An arginine in a loop near the end of the target chain offers a binder two kinds of surface: a charged tip that can donate hydrogen bonds, and a hydrocarbon stem to lean against. The target is a TIGR03067 domain-containing protein from Opitutaceae, possibly a single domain of it, and the binder is a nanobody. All structures and binding effects here are computed rather than measured, and may be mistaken.

Target sequence: MTESVSIEGRWQMLRGELAGEAAPELVARQSTIEFLAGRYQAIFGGQVVDRGAFELEGAAESAALTLHGHVGPNAGCTIPCVYQLRGDRLRVCYGLDGVRPTEFSTSTQHRRYLVTYRRLLA

Starting nanobody: QVKLEESGGGSVQAGGSLRLSCAASGHTSSFYDMGWFRQVPGKEREGVARILLRSGRTWYADSVRDRFTISQDNAKNTVYLQMNSLKLEDTAIYYCTLRVLEWGGGLGSTAVWGQGTQVTVSS

Predicted structure:
Amino acid sequence: MTESVSIEGRWQMLRGELAGEAAPELVARQSTIEFLAGRYQAIFGGQVVDRGAFELEGAAESAALTLHGHVGPNAGCTIPCVYQLRGDRLRVCYGLDGVRPTEFSTSTQHRRYLVTYRRLLA
Amino acid sequence: QVKLEESGGGSVQAGGSLRLSCAASGHTSSFYDMGWFRQVPGKEREGVARILLRSGRTWYADSVRDRFTISQDNAKNTVYLQMNSLKLEDTAIYYCTLRVLEWGGGLGSTAVWGQGTQVTVSS
């Protein structure tokens, strides 16, 4: 019997970076994301602010994640991402410019959103 | 403050064409794409087309691909939606949107919306 660590669940932002700028602590504390049954929901301040579908592919160490926005500011957008999952920690680099990131970084030139999350229990 | 000024809606017979226009004004450094959403009463807004302002890369909903074309005028911060071969199901309120990088939004983004323009396709 083989089990793998799953991206599914609820995740609390610990740190974020948007186009080279770090998230204020108050923003991080209010930001969560949920992945469940092929769907994602981004939550800010207890409210779902973005939702859609997700797909996974690739190897365990730097696997590809693709989001398809349905409701919210990213509706109609495909966001190619990369992620790393280790224990209760998840890093995601979201390619907001529609190009899958090749590394876990952001800058003013490559408009990306980089988040480190901790899994929320139950 | 960012403002969106949109035009070009109206009524047309199925198979016809319309061209929508949207101009953005205000602080431009956080802008990263513009596009169009539409909403049929009783349903959620759906994305129609988007264009990345820096690269010109485009995206289209499957339902409009090959019929709609989004384009931009870099100098005027204006995007256009050319809608050809219009169908009854294209009837909706069309909203121009500008996506900006901002904390507290969905995945580091928020959207600025126009007031919407009605597109009505009749048989």
């Amino acid at each position: 019997m083989t089990e793998s660590v799953s991206i599914e669940g609820r995740w609390q932002m610990l740190r974020g970076e948007l186009a080279g700028e770090a998230a204020p602590e108050l923003v991080a504390r209010q930001s969560t994301i949920e992945f469940l049954a092929g769907r994602y929901q981004a939550i800010f301040g207890g409210q779902v602010v973005d939702r859609g579908a997700f797909e996974l592919e690739g190897a365990a160490e730097s696997a590809a994640l693709t989001l398809h926005g349905h409701v919210g500011p990213n509706a109609g957008c495909t966001i190619p991402c990369v992620y790393q999952l280790r224990g209760d920690r998840l890093r995601v680099c979201y390619g907001l410019d529609g190009v899958r990131p090749t590394e876990f970084s952001t800058s003013t030139q490559h408009r990306r959103y980089l988040v480190t999350y901790r899994r929320l229990l139950a | 403050q960012v403002k969106l000024e949109e035009s070009g809606g109206g009524s047309v017979q199925a198979g016809g064409s319309l061209r929508l226009s949207c101009a953005a004004s205000g602080h431009t450094s956080s802008f990263y794409d513009m596009g169009w959403f539409r909403q049929v009463p009783g349903k959620e807004r759906e994305g129609v087309a988007r264009i990345l302002l820096r690269s010109g890369r485009t995206w289209y909903a499957d339902s409009v691909r090959d019929r709609f074309t989004i384009s931009q005028d870099n100098a005027k911060n204006t995007v256009y939606l050319q809608m050809n071969s219009l169908k009854l199901e294209d009837t909706a309120i069309y909203y121009c949107t500008l996506r900006v990088l901002e904390w507290g939004g969905g995945l580091g983004s928020t959207a600025v919306w126009g007031q919407g323009t009605q597109v009505t396709v009749s048989s």

Numbering runs sequentially along each chain and follows no antibody scheme. The arginine is target R111, and in the starting model it meets S29 and Y32 of the binder's CDR1, R54 of CDR2 and L101 of CDR3. Further along CDR3, W103 covers the target's stretch around A22, and L107 rests among the target's Y40, Y94 and Y113. Each variant is compared with the baseline, the best design up to that point.

## Variant 1: positions 103 and 106

W to H at position 103 and G to A at position 106, both in CDR3, are together computed to be unfavorable. The smaller ring hydrogen-bonds to the backbone of target E21 and A22 but no longer reaches V27 or Y113. Binder A106 keeps the backbone hydrogen bond to target N74 and adds contact with D50 and P73, while binder L107 exchanges target Y113 for A42. The cost cannot be assigned to either edit.

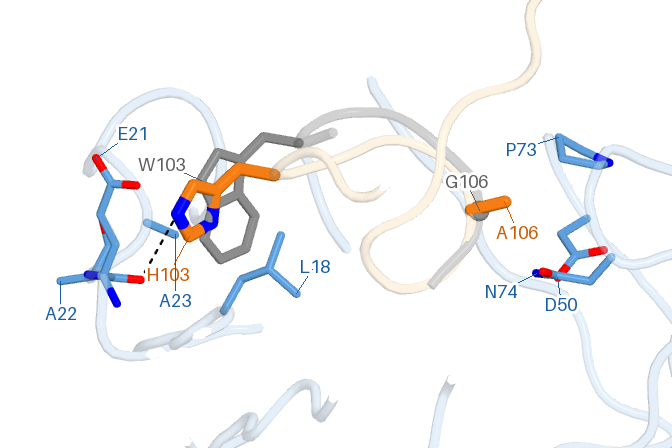
W to H at 103 and G to A at 106 near target E21, A22, P73 and N74, with old side chains gray, new ones orange and target residues blue. Only one of the repeated predictions is pictured each time, with dashes for its possible hydrogen bonds; the text counts only contacts that most of the models share.

## Variant 2: position 32

With Y to L at position 32, in CDR1, predicted affinity is higher, and this becomes the baseline. Tyrosine lay against target L96 and R111; leucine keeps only L96. Binder R54 now rests against R111, L107 reaches target A42, and S109 hydrogen-bonds to target N74. A compact hydrophobic side chain may satisfy L96 while letting its neighbors settle.

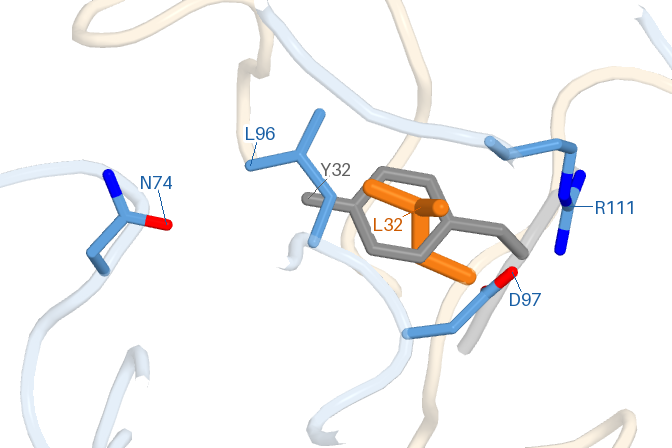
Y to L at 32, with target N74, L96, D97 and R111.

## Variant 3: positions 29 and 108

S to G at position 29 in CDR1, paired with G to K at position 108 in CDR3, gives lower predicted affinity. The bond from position 29 to target R111 survives, since it uses the backbone. Where glycine only grazed the target, lysine presses on L18 and Y113 and hydrogen-bonds to S31. Binder R54 trades target R111 for a salt bridge with D97, and binder W103 and L107 both lose Y113. The lysine may crowd them out, though its effect is not isolated.

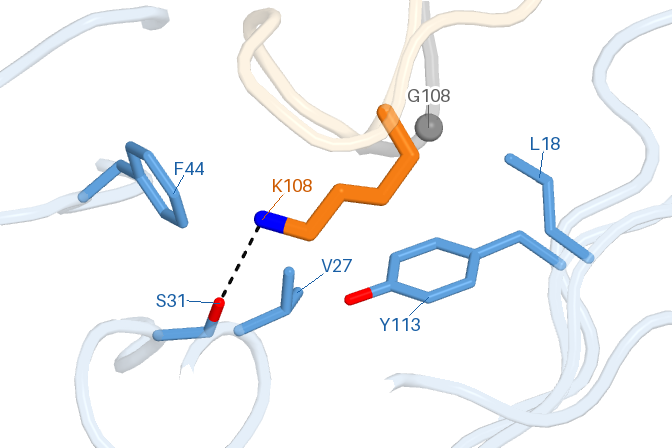
G to K at 108, with target L18, S31 and Y113.

## Variant 4: position 106

G to A at position 106, now alone, leaves predicted affinity about the same. The backbone bond to target N74 persists, and the new methyl group meets V49, D50 and P73. There is evidently room for it, but extra contact brings no clear gain, and the baseline keeps glycine.

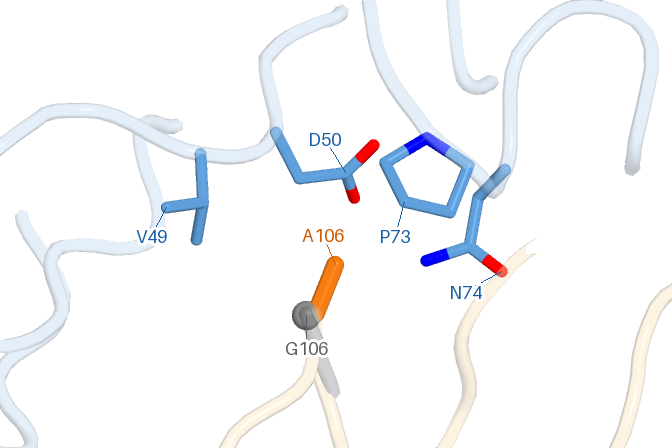
G to A at 106, with target V49, D50, P73 and N74.

## Variant 5: positions 50 and 99

R to G at position 50 in CDR2 and R to P at position 99 in CDR3 are computed to be strongly unfavorable as a pair. In the baseline, both arginines lie against target C77, and R99 also hydrogen-bonds to N74 and the backbone of L96. The variant cannot be placed reliably on the target, so its contacts are unknown. Neither replacement offers arginine's reach or donor groups, and either could be responsible.

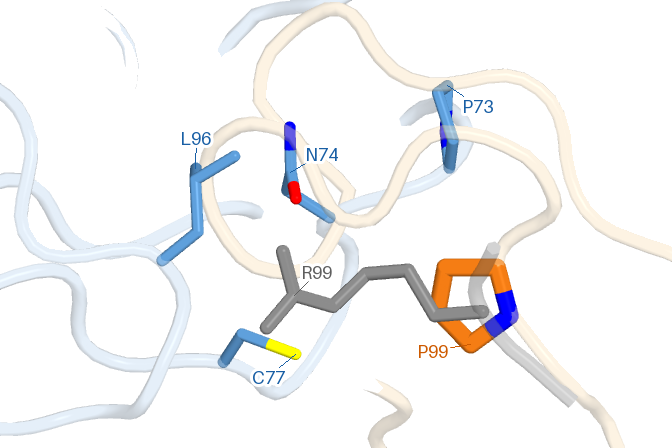
R to P at 99, laid onto the earlier design's pose, with target P73, N74, C77 and L96.

## Variant 6: position 105

Predicted affinity is lower for G to R at position 105, in CDR3. Glycine brushed target V49, and the much longer arginine only brushes V49 and P73. Next door, binder G106 loses its backbone bond to target N74. The side chain seems to disturb the loop without finding a partner for its charge.

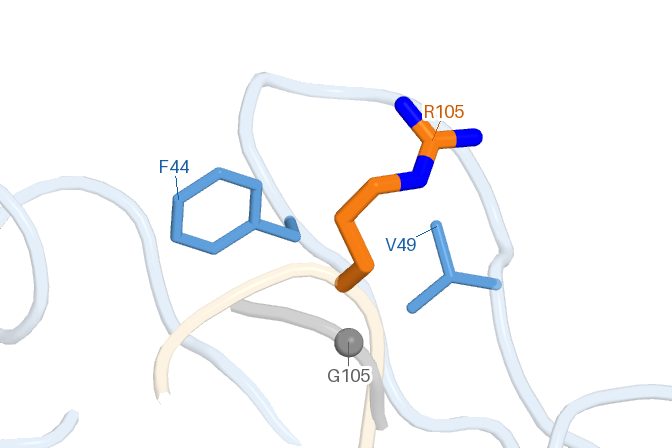
G to R at 105, with target F44 and V49.

## Variant 7: position 103

The edit W to G at position 103 is computed to be unfavorable. Tryptophan spread across target E17, L18, A22, A23, P24, V27 and Y113, whereas glycine makes only glancing contact with L18 and V27. The bond from binder G106 to target N74 also goes, as does binder L107's contact with Y113. A ring here probably both covers a largely nonpolar patch and steadies CDR3.

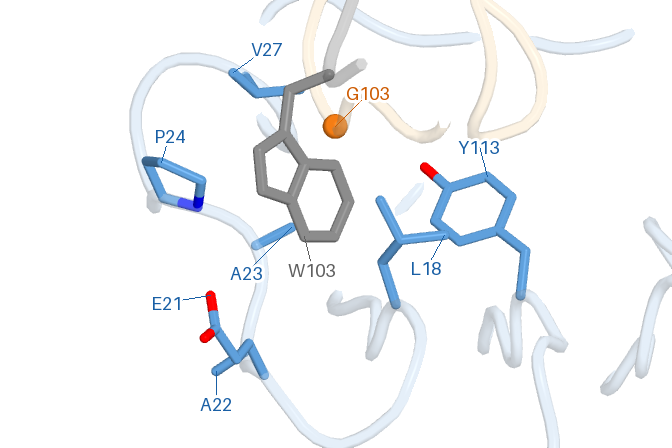
W to G at 103, with target L18, A22, A23, P24, V27 and Y113.

## Variant 8: positions 99 and 106

Combining R to L at position 99 with G to Y at position 106 makes predicted affinity much lower. No dependable binding geometry emerges. Leucine cannot form the arginine's side-chain hydrogen bonds, and tyrosine may be too large for a spot that accepts alanine. Both variants lacking binder R99 fare very poorly, which suggests that it matters, but each carries a second edit.

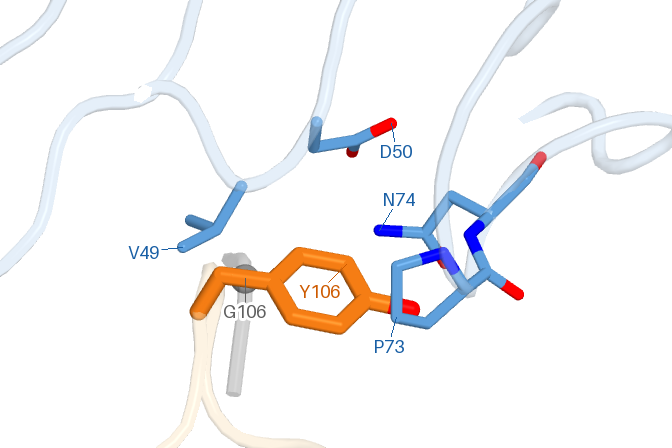
G to Y at 106, with target V49, D50, P73 and N74.

## Variant 9: position 103

On its own, W to H at position 103 is computed to be favorable and joins the baseline. Histidine covers less than tryptophan, keeping target L18, A23 and P24 and adding E21, while binder L107 loses Y113. A smaller, polar ring may suit a patch edged by glutamate, although the contacts do not fully explain the gain. The same edit was part of the unfavorable first variant, which had Y32 and A106, so its effect may depend on context.

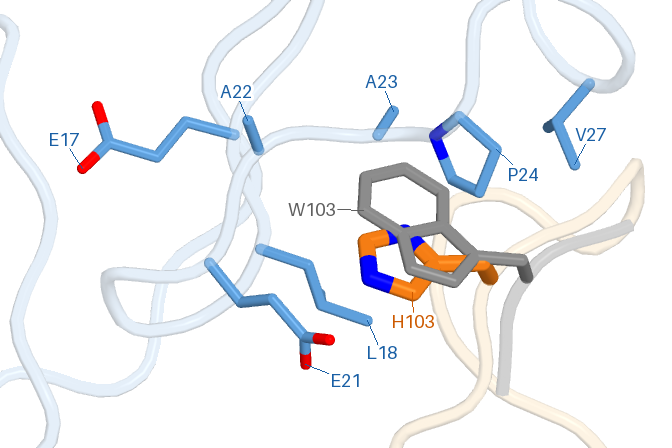
W to H at 103, with target L18, E21, A23, P24 and V27.

## Variant 10: positions 100 and 109

V to L at position 100 and S to A at position 109, both in CDR3, yield higher predicted affinity, and both are carried forward. Position 100 has no consistent target contact before or after. Alanine gives up serine's hydrogen bond to target N74 and merely skims P73 and N74. Elsewhere, binder H103 gains a hydrogen bond to target E21, and L107 recovers Y113. The benefit may come through the shape of the loop, and neither edit can be credited alone.

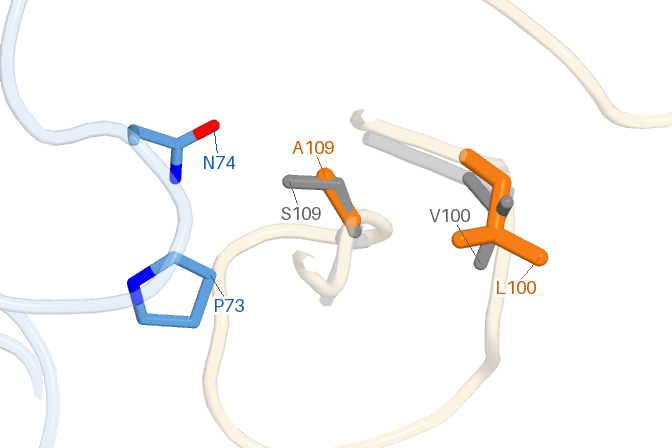
V to L at 100 and S to A at 109, with target P73 and N74.

## Variant 11: position 32

For G in place of the baseline's leucine, the edit L to G at position 32, predicted affinity is far lower. Contact with target L96 vanishes, leaving a faint touch on R111. Binder S29 loses its bond to R111, R99 leaves target C77, and H103 shifts its bond from the side chain of target E21 to the backbone. Such scattered changes suggest that the leucine helps seat the whole binder.

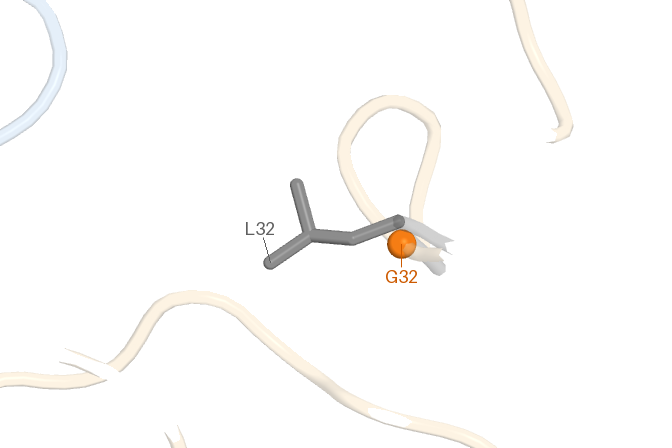
L to G at 32, with the old binder laid onto the new pose and no target residue close enough to draw.

## Variant 12: position 32

L to S at position 32 is computed to be unfavorable. Serine makes no lasting contact with the target. Binder L101 moves onto target L96, and H103 swaps its hold on the E21 side chain for bonds to the backbone of E21 and A22. A short polar residue appears unable to replace the pairing of two leucines across the interface.

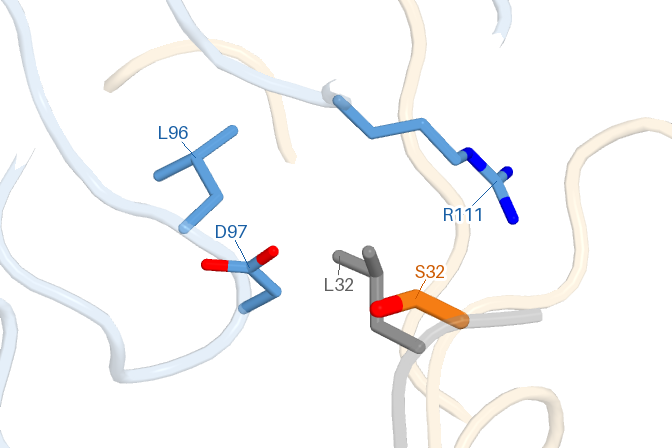
L to S at 32, with target L96, D97 and R111.

## Variant 13: position 105

Changing G to L at position 105 lowers predicted affinity. Leucine settles against target F44 and V49, which glycine hardly reached, and binder L32 adds target D97. However, binder H103 loses its bond to E21, and L107 loses Y113. Since charged and hydrophobic replacements both cost something, the loop probably needs glycine's small size or backbone freedom.

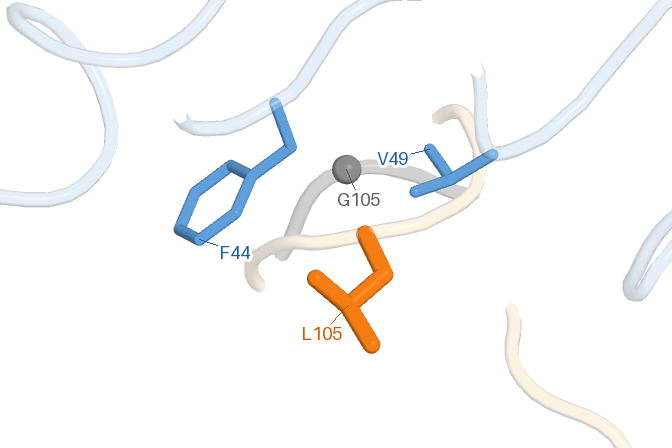
G to L at 105, with target F44 and V49.

## Variant 14: position 101

L to P at position 101, in CDR3, is computed to be strongly unfavorable. Leucine bridged target L18 and R111; proline retains only L18. Although binder L32 picks up R111, binder F31 loses its backbone bond to that arginine, and H103 keeps only a backbone bond to target E21. Proline's short reach and constrained backbone may both contribute.

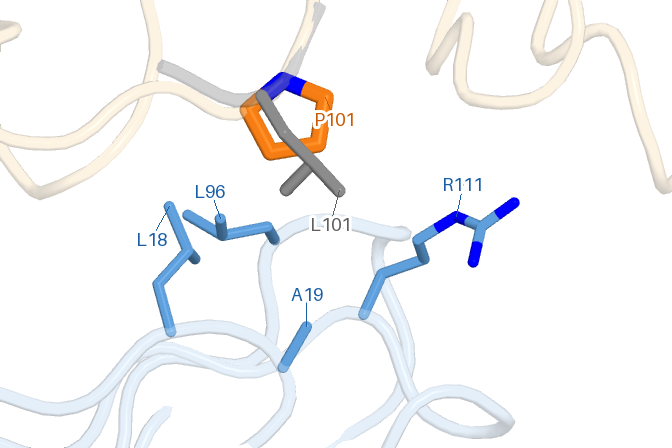
L to P at 101, with target L18, A19, L96 and R111.

## Variant 15: position 108

Predicted affinity drops with G to A at position 108. The methyl group turns glycine's slight contact with target L18 and Y113 into firm packing, and binder L101 gains L96. Yet binder L107 loses Y113, as it did beside lysine, and H103 loses its bond to E21. Even a small side chain here seems to displace the surrounding loop.

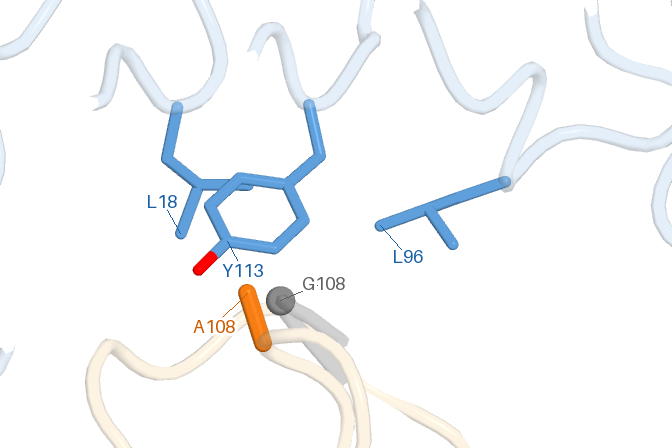
G to A at 108, with target L18, L96 and Y113.

## Variant 16: position 103

H to F at position 103 is computed to be roughly neutral, so histidine stays. Phenylalanine cannot hydrogen-bond to target E21, but it keeps histidine's packing and extends it to A22 and V27, while binder L107 loses Y113. Wider nonpolar contact may offset the missing bond, which is apparently not indispensable.

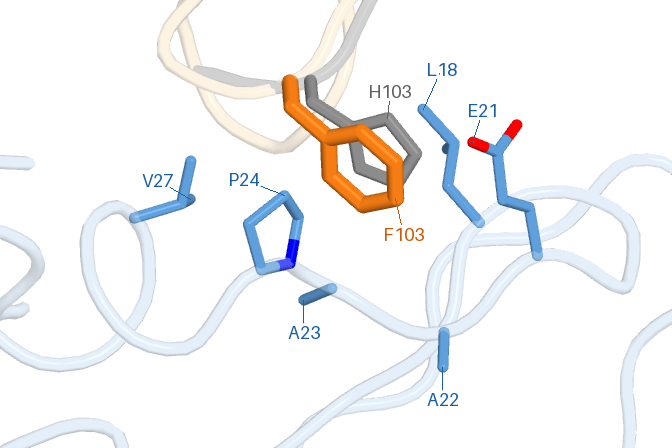
H to F at 103, with target L18, E21, A22, A23, P24 and V27.

## The resulting design

The best design is variant 10, which carries Y to L at position 32, V to L at position 100, W to H at position 103 and S to A at position 109. Its predicted affinity is much higher than that of the starting nanobody, and its interface is modelled with confidence.

Final sequence: QVKLEESGGGSVQAGGSLRLSCAASGHTSSFLDMGWFRQVPGKEREGVARILLRSGRTWYADSVRDRFTISQDNAKNTVYLQMNSLKLEDTAIYYCTLRLLEHGGGLGATAVWGQGTQVTVSS

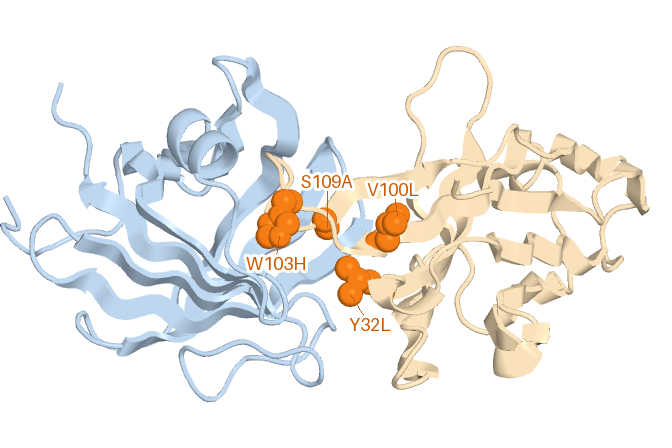
The final complex, with the target pale blue, the binder pale orange and side chains that differ from the start as orange spheres.

## What the target asks of a binder

Around target L96, R111 and L18, the predictions favor medium-sized hydrophobic side chains. Leucine at binder position 32 does better than tyrosine, serine or glycine, and leucine at 101 far better than proline. The backbone of binder S29 and F31 supplies hydrogen bonds to R111.

For the target patch from L18 to P24, they favor a single ring at position 103, with histidine and phenylalanine about equal. They also favor keeping binder R50 and R99, which engage the target around N74 and C77, and adopting L100 with A109, although these were only changed in paired edits. Binder L107 sits among the target's tyrosines, but no variant tests it.

The predictions argue against replacing glycine at 105 or 108, or stripping the side chain from 32 or 103. Position 106 accepts glycine or alanine, with its backbone bonded to target N74. On this surface, added contact is not enough to raise predicted affinity, and it often comes at the expense of contacts made by the rest of CDR3.